The target is the transcriptional repressor SmtB.

Target sequence: MAKDKVTPAVASDLANLFDALSDPTRILIISALLDGEVGVSELVERLGLTKSAVSHQLRGLRDKRLIRTRKQGRNVFVCLDDDHVIELFKRGLDHVLHG

Starting binder sequence: SPENERIFKTLKEAVEFFKRVIASPSVSEESKEIAKEALKIAESLLEEMKKDLDNVDDEKLNKLVDLAQELLDNGAISEDTLQKLVEGFGVDVV

Predicted complex (target, then binder):
Amino acid sequence: MAKDKVTPAVASDLANLFDALSDPTRILIISALLDGEVGVSELVERLGLTKSAVSHQLRGLRDKRLIRTRKQGRNVFVCLDDDHVIELFKRGLDHVLHG
Amino acid sequence: SPENERIFKTLKEAVEFFKRVIASPSVSEESKEIAKEALKIAESLLEEMKKDLDNVDDEKLNKLVDLAQELLDNGAISEDTLQKLVEGFGVDVV
């Protein structure tokens, strides 16, 4: 059952999912997006990072299909794209806060 | 507006920068063609803003940044140069 579903390809994909969550900056980005869409400029201000550093992190998350982006004029807005990742994050957060 | 003044100043700097890329013997012909397209867009934006400083074409600014990213990817410009353009134009990149 579980053994047959966890092929080498699935194991790699699952590892990549956890890898996406293993960076404190990415965690802060995901946390900021829990309540809905946020503009890139707002993320930059809230995180206190350079625009290029935030953009780099967002590109990594988008390439893994964990976020979606929407362009409006010169501005980009970002939201979470994967409900399973949201639930995994919330479970991990609960563990850290109550463990 | 201070934002549009910054965009205008950044465009003037970008025009001179793209001209230097085009003139560089160490830059590939592919990168020179990208820089020529960027120069045309930057000059068009400058001309529009000279008529009215509020006449800011967001699509052209976005395209200009996209072309500058291509130049970075090809090694024709530095990351510092791209960051200055992105910040000066107020264009979000992901």
């Amino acid at each position: 059952m579980a053994k047959d579903k966890v092929t080498p390809a699935v194991a790699s994909d699952l590892a990549n999912l956890f890898d996406a969550l293993s960076d404190p900056t990415r965690i802060l980005i995901i946390s900021a997006l829990l309540d809905g869409e946020v503009g890139v400029s707002e993320l930059v201000e809230r995180l206190g990072l350079t625009k290029s550093a935030v953009s780099h992190q967002l590109r990594g998350l988008r390439d893994k299909r964990l976020i979606r982006t929407r362009k409006q004029g010169r501005n980009v807005f970002v939201c979470l794209d994967d409900d399973h990742v949201i639930e995994l994050f919330k479970r991990g957060l609960d563990h850290v806060l109550h463990g | 507006s201070p934002e549009n003044e910054r965009i205008f100043k950044t465009l003037k700097e970008a025009v001179e920068f793209f001209k230097r890329v085009i003139a560089s013997p160490s830059v590939s012909e592919e990168s020179k063609e990208i820089a020529k397209e960027a120069l045309k867009i930057a000059e068009s934006l400058l001309e529009e803003m000279k008529k009215d400083l509020d006449n800011v074409d967001d699509e052209k600014l976005n395209k200009l940044v996209d072309l500058a990213q291509e130049l970075l990817d090809n090694g024709a410009i530095s990351e510092d140069t791209l960051q200055k353009l992105v910040e000066g134009f107020g264009v979000d990149v992901v």

All structures and binding changes described here are computed predictions, not laboratory measurements.

## Mutant 1: Positions 83 and 87

What do Q83D and E87N, both in the binder's fourth helix, do to the starting design?

Result: Predicted binding is essentially unchanged, so the starting design remains the parent sequence. Q83 only grazes the target's S52, whereas D83 hydrogen bonds to its side chain and backbone. N87 gains a faint contact with the target's K51. These additions bring no clear net benefit.

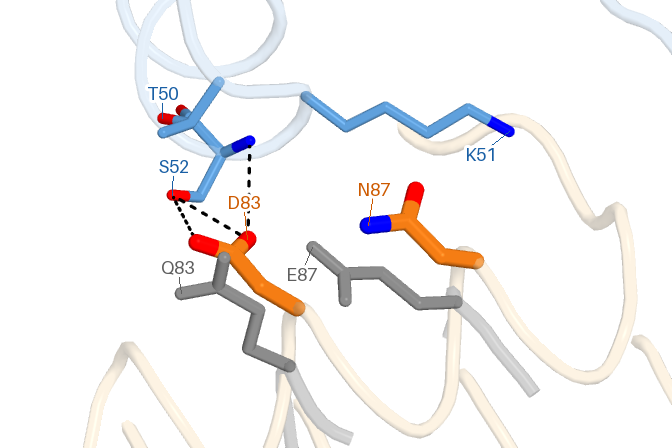
Q83D and E87N near target residues T50, K51 and S52, with old side chains gray, new ones orange and the target's residues blue. Each close-up shows one of several predicted models, with close polar atoms joined by dashes; the description keeps to bonds found in a majority of the models.

## Mutant 2: Positions 87 and 89

What if E87N is paired with F89L instead?

Result: The modelled interaction stays about the same, and neither mutation is kept. N87 again brushes the target's K51. Binder position 89 hydrogen bonds to the target's R74 through its backbone, which either side chain allows.

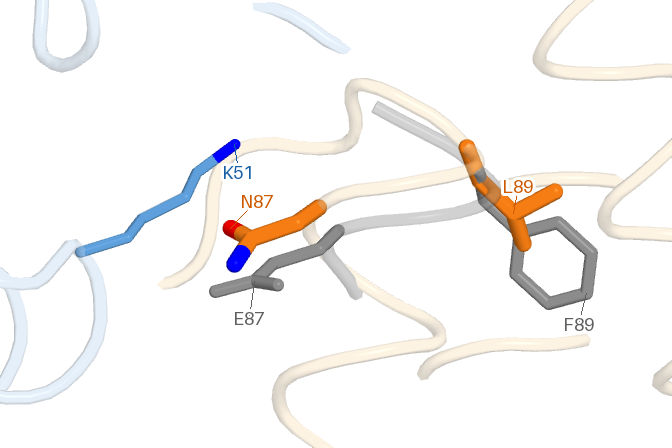
F89L and E87N beside the target's K51.

## Mutant 3: Along helix 4

How do Q83D, V86L and F89L fare together?

Result: This mutant is predicted to bind more tightly and becomes the parent sequence. D83 rests against the target's T50 and S52 and hydrogen bonds to the backbone of K51 and S52. A target helix begins here, and aspartate is well suited to capping such exposed backbone NH groups. L86, like the valine before it, lies against the target's K51, while L89 only skims R74. Elsewhere, binder Q69 and E79 meet the target's R59 and S52, respectively. V86L is the only newly tried mutation, but the gain may depend on the combination.

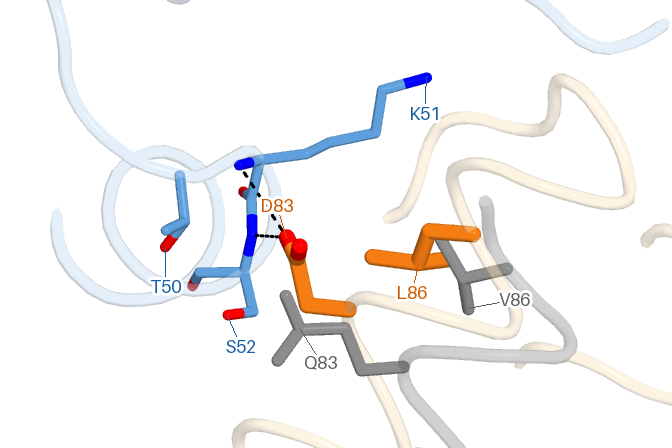
Q83D and V86L with the target's T50, K51 and S52.

## Mutant 4: Positions 3, 82 and 86

What follows from E3D in helix 1, plus L82H and L86E?

Result: The modelled interaction gets weaker, so the parent sequence stands. E3's salt bridge to the target's R74 disappears, probably because aspartate is too short. H82 loses a light touch on the target's S52, though E86 still leans on K51.

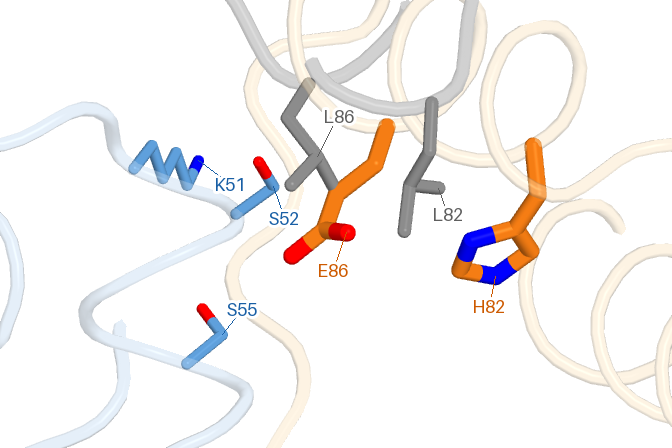
L86E and L82H near target residues K51, S52 and S55.

## Mutant 5: Positions 3, 69 and 94

How does the complex respond to E3V, Q69S and, at the tip of the binder's tail, V94Q?

Result: These mutations are predicted to destabilize it and are dropped. V94 nestles among the target's L58, R59, R62, T69 and V76, but polar Q94 keeps only V76. The binder also loses E3's salt bridge and Q69's contact with the target's R59, so the cost may be shared.

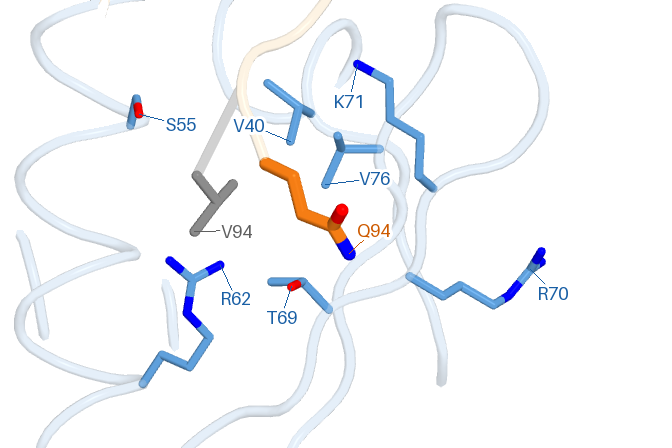
V94Q with target residues V40, S55, R62, T69, R70, K71 and V76.

## Mutant 6: Positions 62, 82 and 86

What about N62Q in helix 3, alongside L82I and L86Q?

Result: The mutant is predicted to bind far more weakly and is set aside. It cannot be placed reliably on the target, leaving its contacts unknown. In the parent sequence, N62 hydrogen bonds to the target's K71 and the backbone of G73, an arrangement a longer amide might upset.

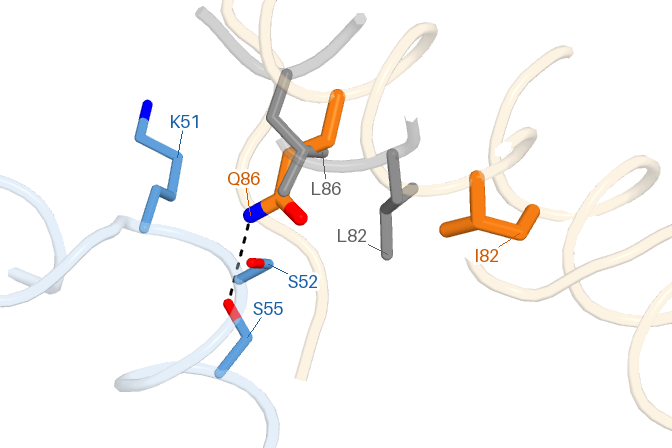
L86Q and L82I with the target's K51, S52 and S55.

## Mutant 7: Moving charges

What happens when N62E, D83H and L86E redistribute the binder's charge?

Result: The modelled interaction gets much weaker, and the parent sequence stays. No trustworthy binding geometry emerges. Losing the aspartate cap on the target's helix is one plausible cause, but N62's amide and L86's nonpolar side chain go at the same time.

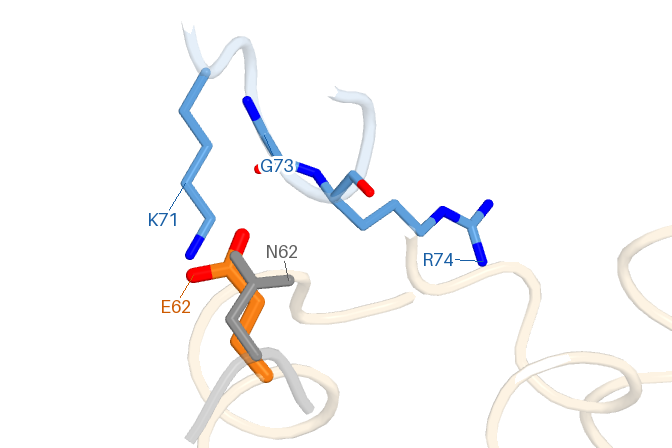
N62E with target residues K71, G73 and R74.

## Mutant 8: Acids at 83 and 94

What is the effect of D83E with V94D?

Result: The pair is predicted to destabilize the complex and is not kept. E83 preserves the hydrogen bonds to the target's backbone. D94 gains a salt bridge to the target's R62 and a hydrogen bond to T69, but leaves L58 and R59. Together with V94Q, this suggests that the site prefers nonpolar packing despite its arginines.

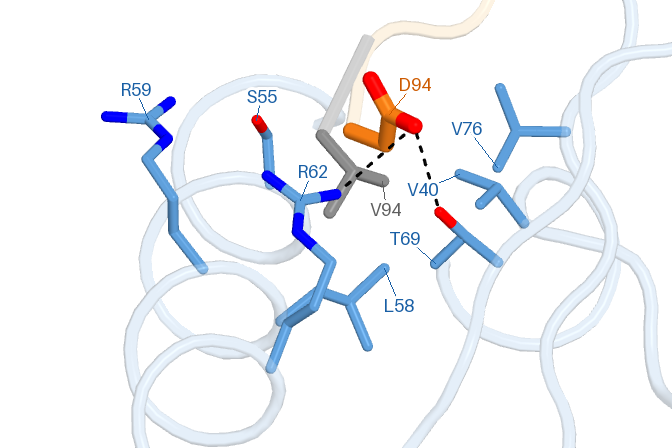
V94D among the target's V40, S55, L58, R59, R62, T69 and V76.

## Mutant 9: Positions 82 and 87

How does L82F behave alongside E87N?

Result: The modelled interaction gets stronger, and both mutations join the parent sequence. L82 hardly reaches the target's S52, whereas the larger phenylalanine settles against it. Binder position 87 only brushes the target's K51 either way. The ring therefore seems the likelier contributor, although it is not tested alone.

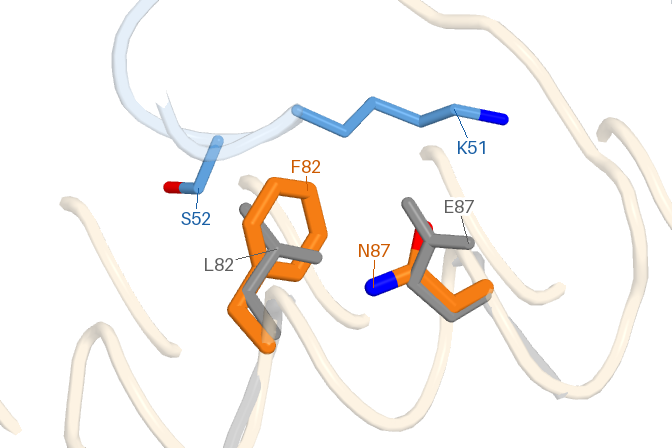
L82F and E87N beside target residues K51 and S52.

## Mutant 10: Positions 68, 79 and 80

What do A68I, E79A and D80E change?

Result: This mutant is predicted to bind more weakly and is dropped. E79 touches and hydrogen bonds to the target's S52, while alanine scarcely reaches it and has no side-chain acceptor. Binder positions 68 and 80 make no lasting target contact before or after, though indirect effects are possible.

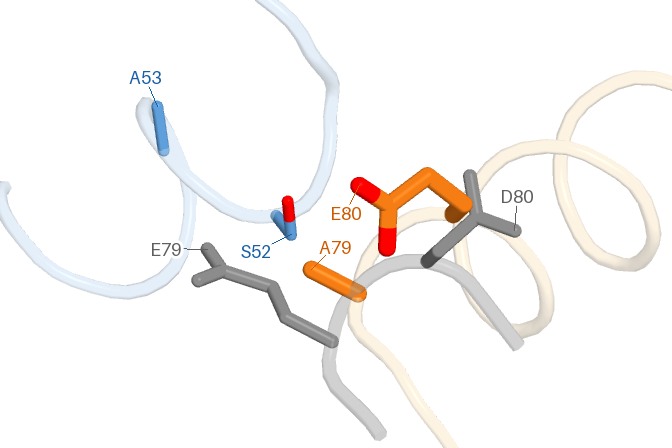
E79A and D80E near the target's S52 and A53.

## Mutant 11: Positions 3, 61 and 82

Where do E3Q, L61E and F82W take the design?

Result: They are predicted to destabilize the complex greatly, so none is kept. E61 forms a salt bridge with the target's R74, where leucine offered packing, but binder positions 3 and 58 lose theirs. The new charge pair may come at the expense of the existing network. W82 reaches the target's K51 as well as S52, with an unclear effect of its own.

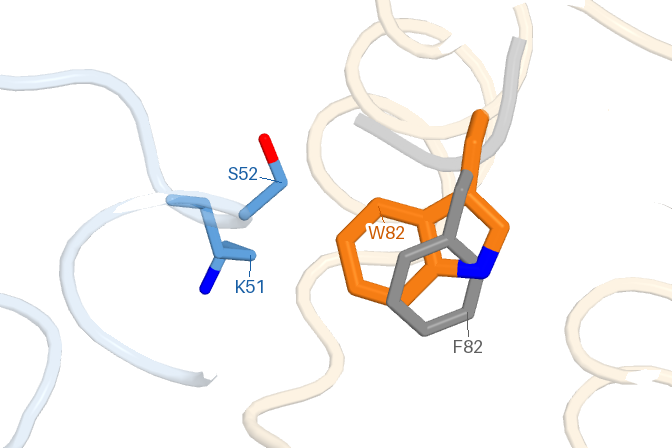
F82W with target residues K51 and S52.

## Mutant 12: Larger side chains

What comes of enlarging two residues with D58E and L86F?

Result: Predicted binding is far weaker, leaving the parent sequence in place. E58 retains the salt bridge to the target's R74, but F86 loses leucine's contacts with K51 and S52. Binder D83 also loses part of its hold, suggesting that the ring fits poorly and shifts helix 4.

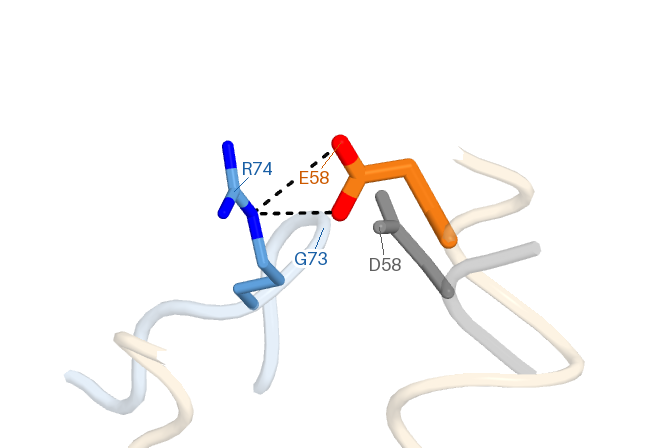
D58E beside the target's G73 and R74.

## Mutant 13: Smaller side chains

And what of trimming three with L72N, E79D and L86G?

Result: The modelled interaction weakens, and the mutations are discarded. D79 loses glutamate's hydrogen bond to the target's S52, and G86 gives up leucine's packing against K51 and S52. Glycine may also loosen the helix. Binder position 72 has no persistent target contact in either form.

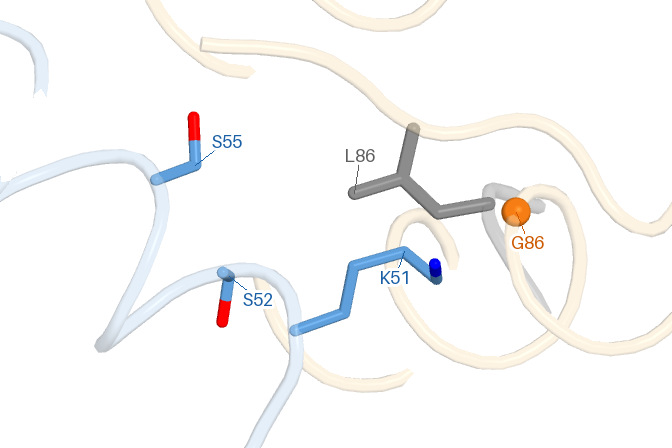
L86G near target residues K51, S52 and S55.

## Mutant 14: Aromatic substitutions

How do D73W, F82Y and L86W affect the interface?

Result: The mutant is predicted to bind much more weakly and is not carried forward. Its placement is too uncertain to read contacts from. D73W removes the acid that pairs with the target's R59, and tryptophan may be too bulky at binder position 86.

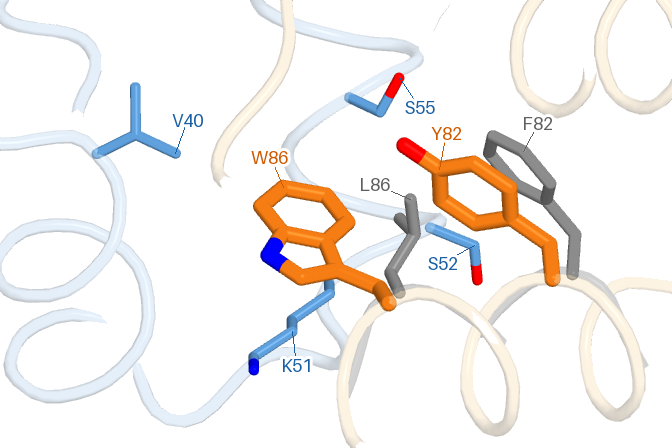
L86W and F82Y with the target's V40, K51, S52 and S55.

## Mutant 15: Positions 58, 83 and 89

What happens with D58S, D83F and L89K?

Result: The modelled interaction weakens sharply, so the parent sequence holds. There is no dependable bound structure to inspect. Removing the acids that engage the target's R74 and helix backbone, while adding a lysine, plausibly suits this positively charged surface poorly.

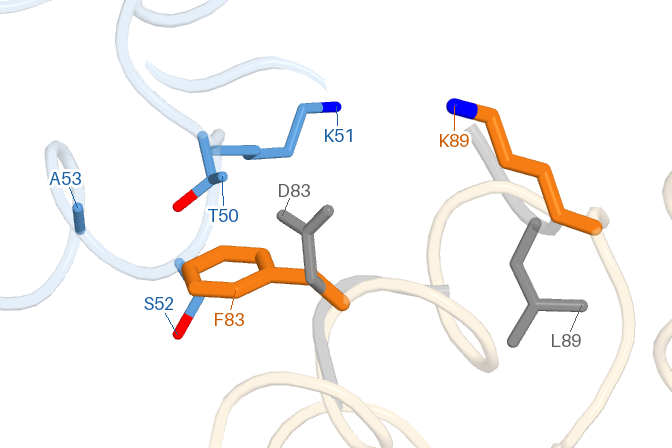
D83F and L89K, overlaid on the parent sequence's pose, with target residues T50, K51, S52 and A53.

## Mutant 16: Positions 3, 61 and 89

How do E3R, L61I and the reversion L89F play out?

Result: They are predicted to destabilize the complex severely and are dropped. R3 replaces a salt bridge with a positive charge close to the target's R74, making repulsion a likely factor. I61 and F89 maintain their contacts with that arginine, while binder D73 loses its salt bridge to the target's R59.

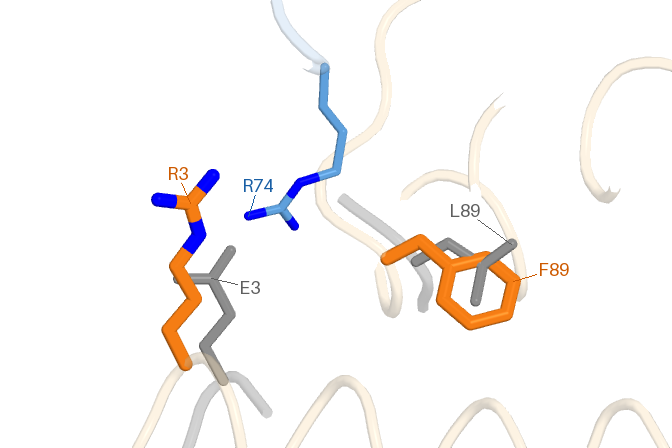
E3R and L89F around the target's R74.

## What SmtB wants from a binder

The best design is mutant 9, which carries L82F, Q83D, V86L, E87N and F89L. It is predicted to bind far more tightly than the starting design, with a confidently modelled interface.

Final binder sequence: SPENERIFKTLKEAVEFFKRVIASPSVSEESKEIAKEALKIAESLLEEMKKDLDNVDDEKLNKLVDLAQELLDNGAISEDTFDKLLNGLGVDVV

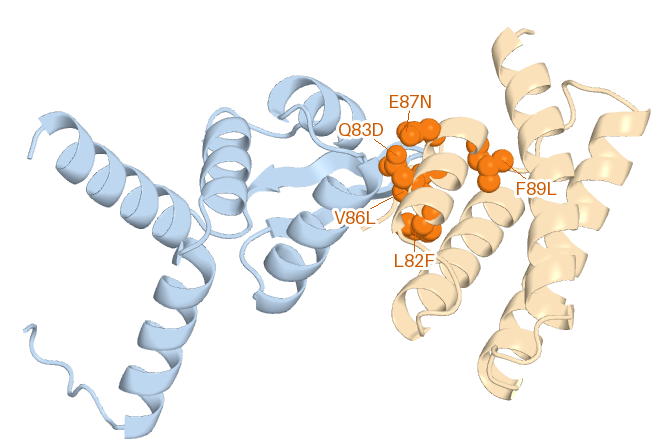
The final complex, with the target pale blue, the binder pale orange and side chains that differ from the start as orange spheres.

Around the target's T50, K51 and S52, the predictions favor a binder with a capping aspartate at 83, a hydrogen-bonding glutamate at 79, and nonpolar packing from F82 and L86. Around the target's R74, they favor the binder's acidic E3 and D58 alongside nonpolar L61. Binder N62 supplies hydrogen bonds to the target's K71 and G73, and binder D73 pairs with the target's R59.

In the binder's tail, V91, D92 and V93 make backbone hydrogen bonds, and D92 forms a salt bridge with the target's K51, though no mutant tests these positions. A compact nonpolar valine appears to suit position 94.

Because the mutations come in groups, these preferences are inferences. The predictions favor avoiding positive charge near the target's R74, shorter side chains at binder positions 3 and 79, polar residues at 94, and aromatic, polar or glycine replacements for L86.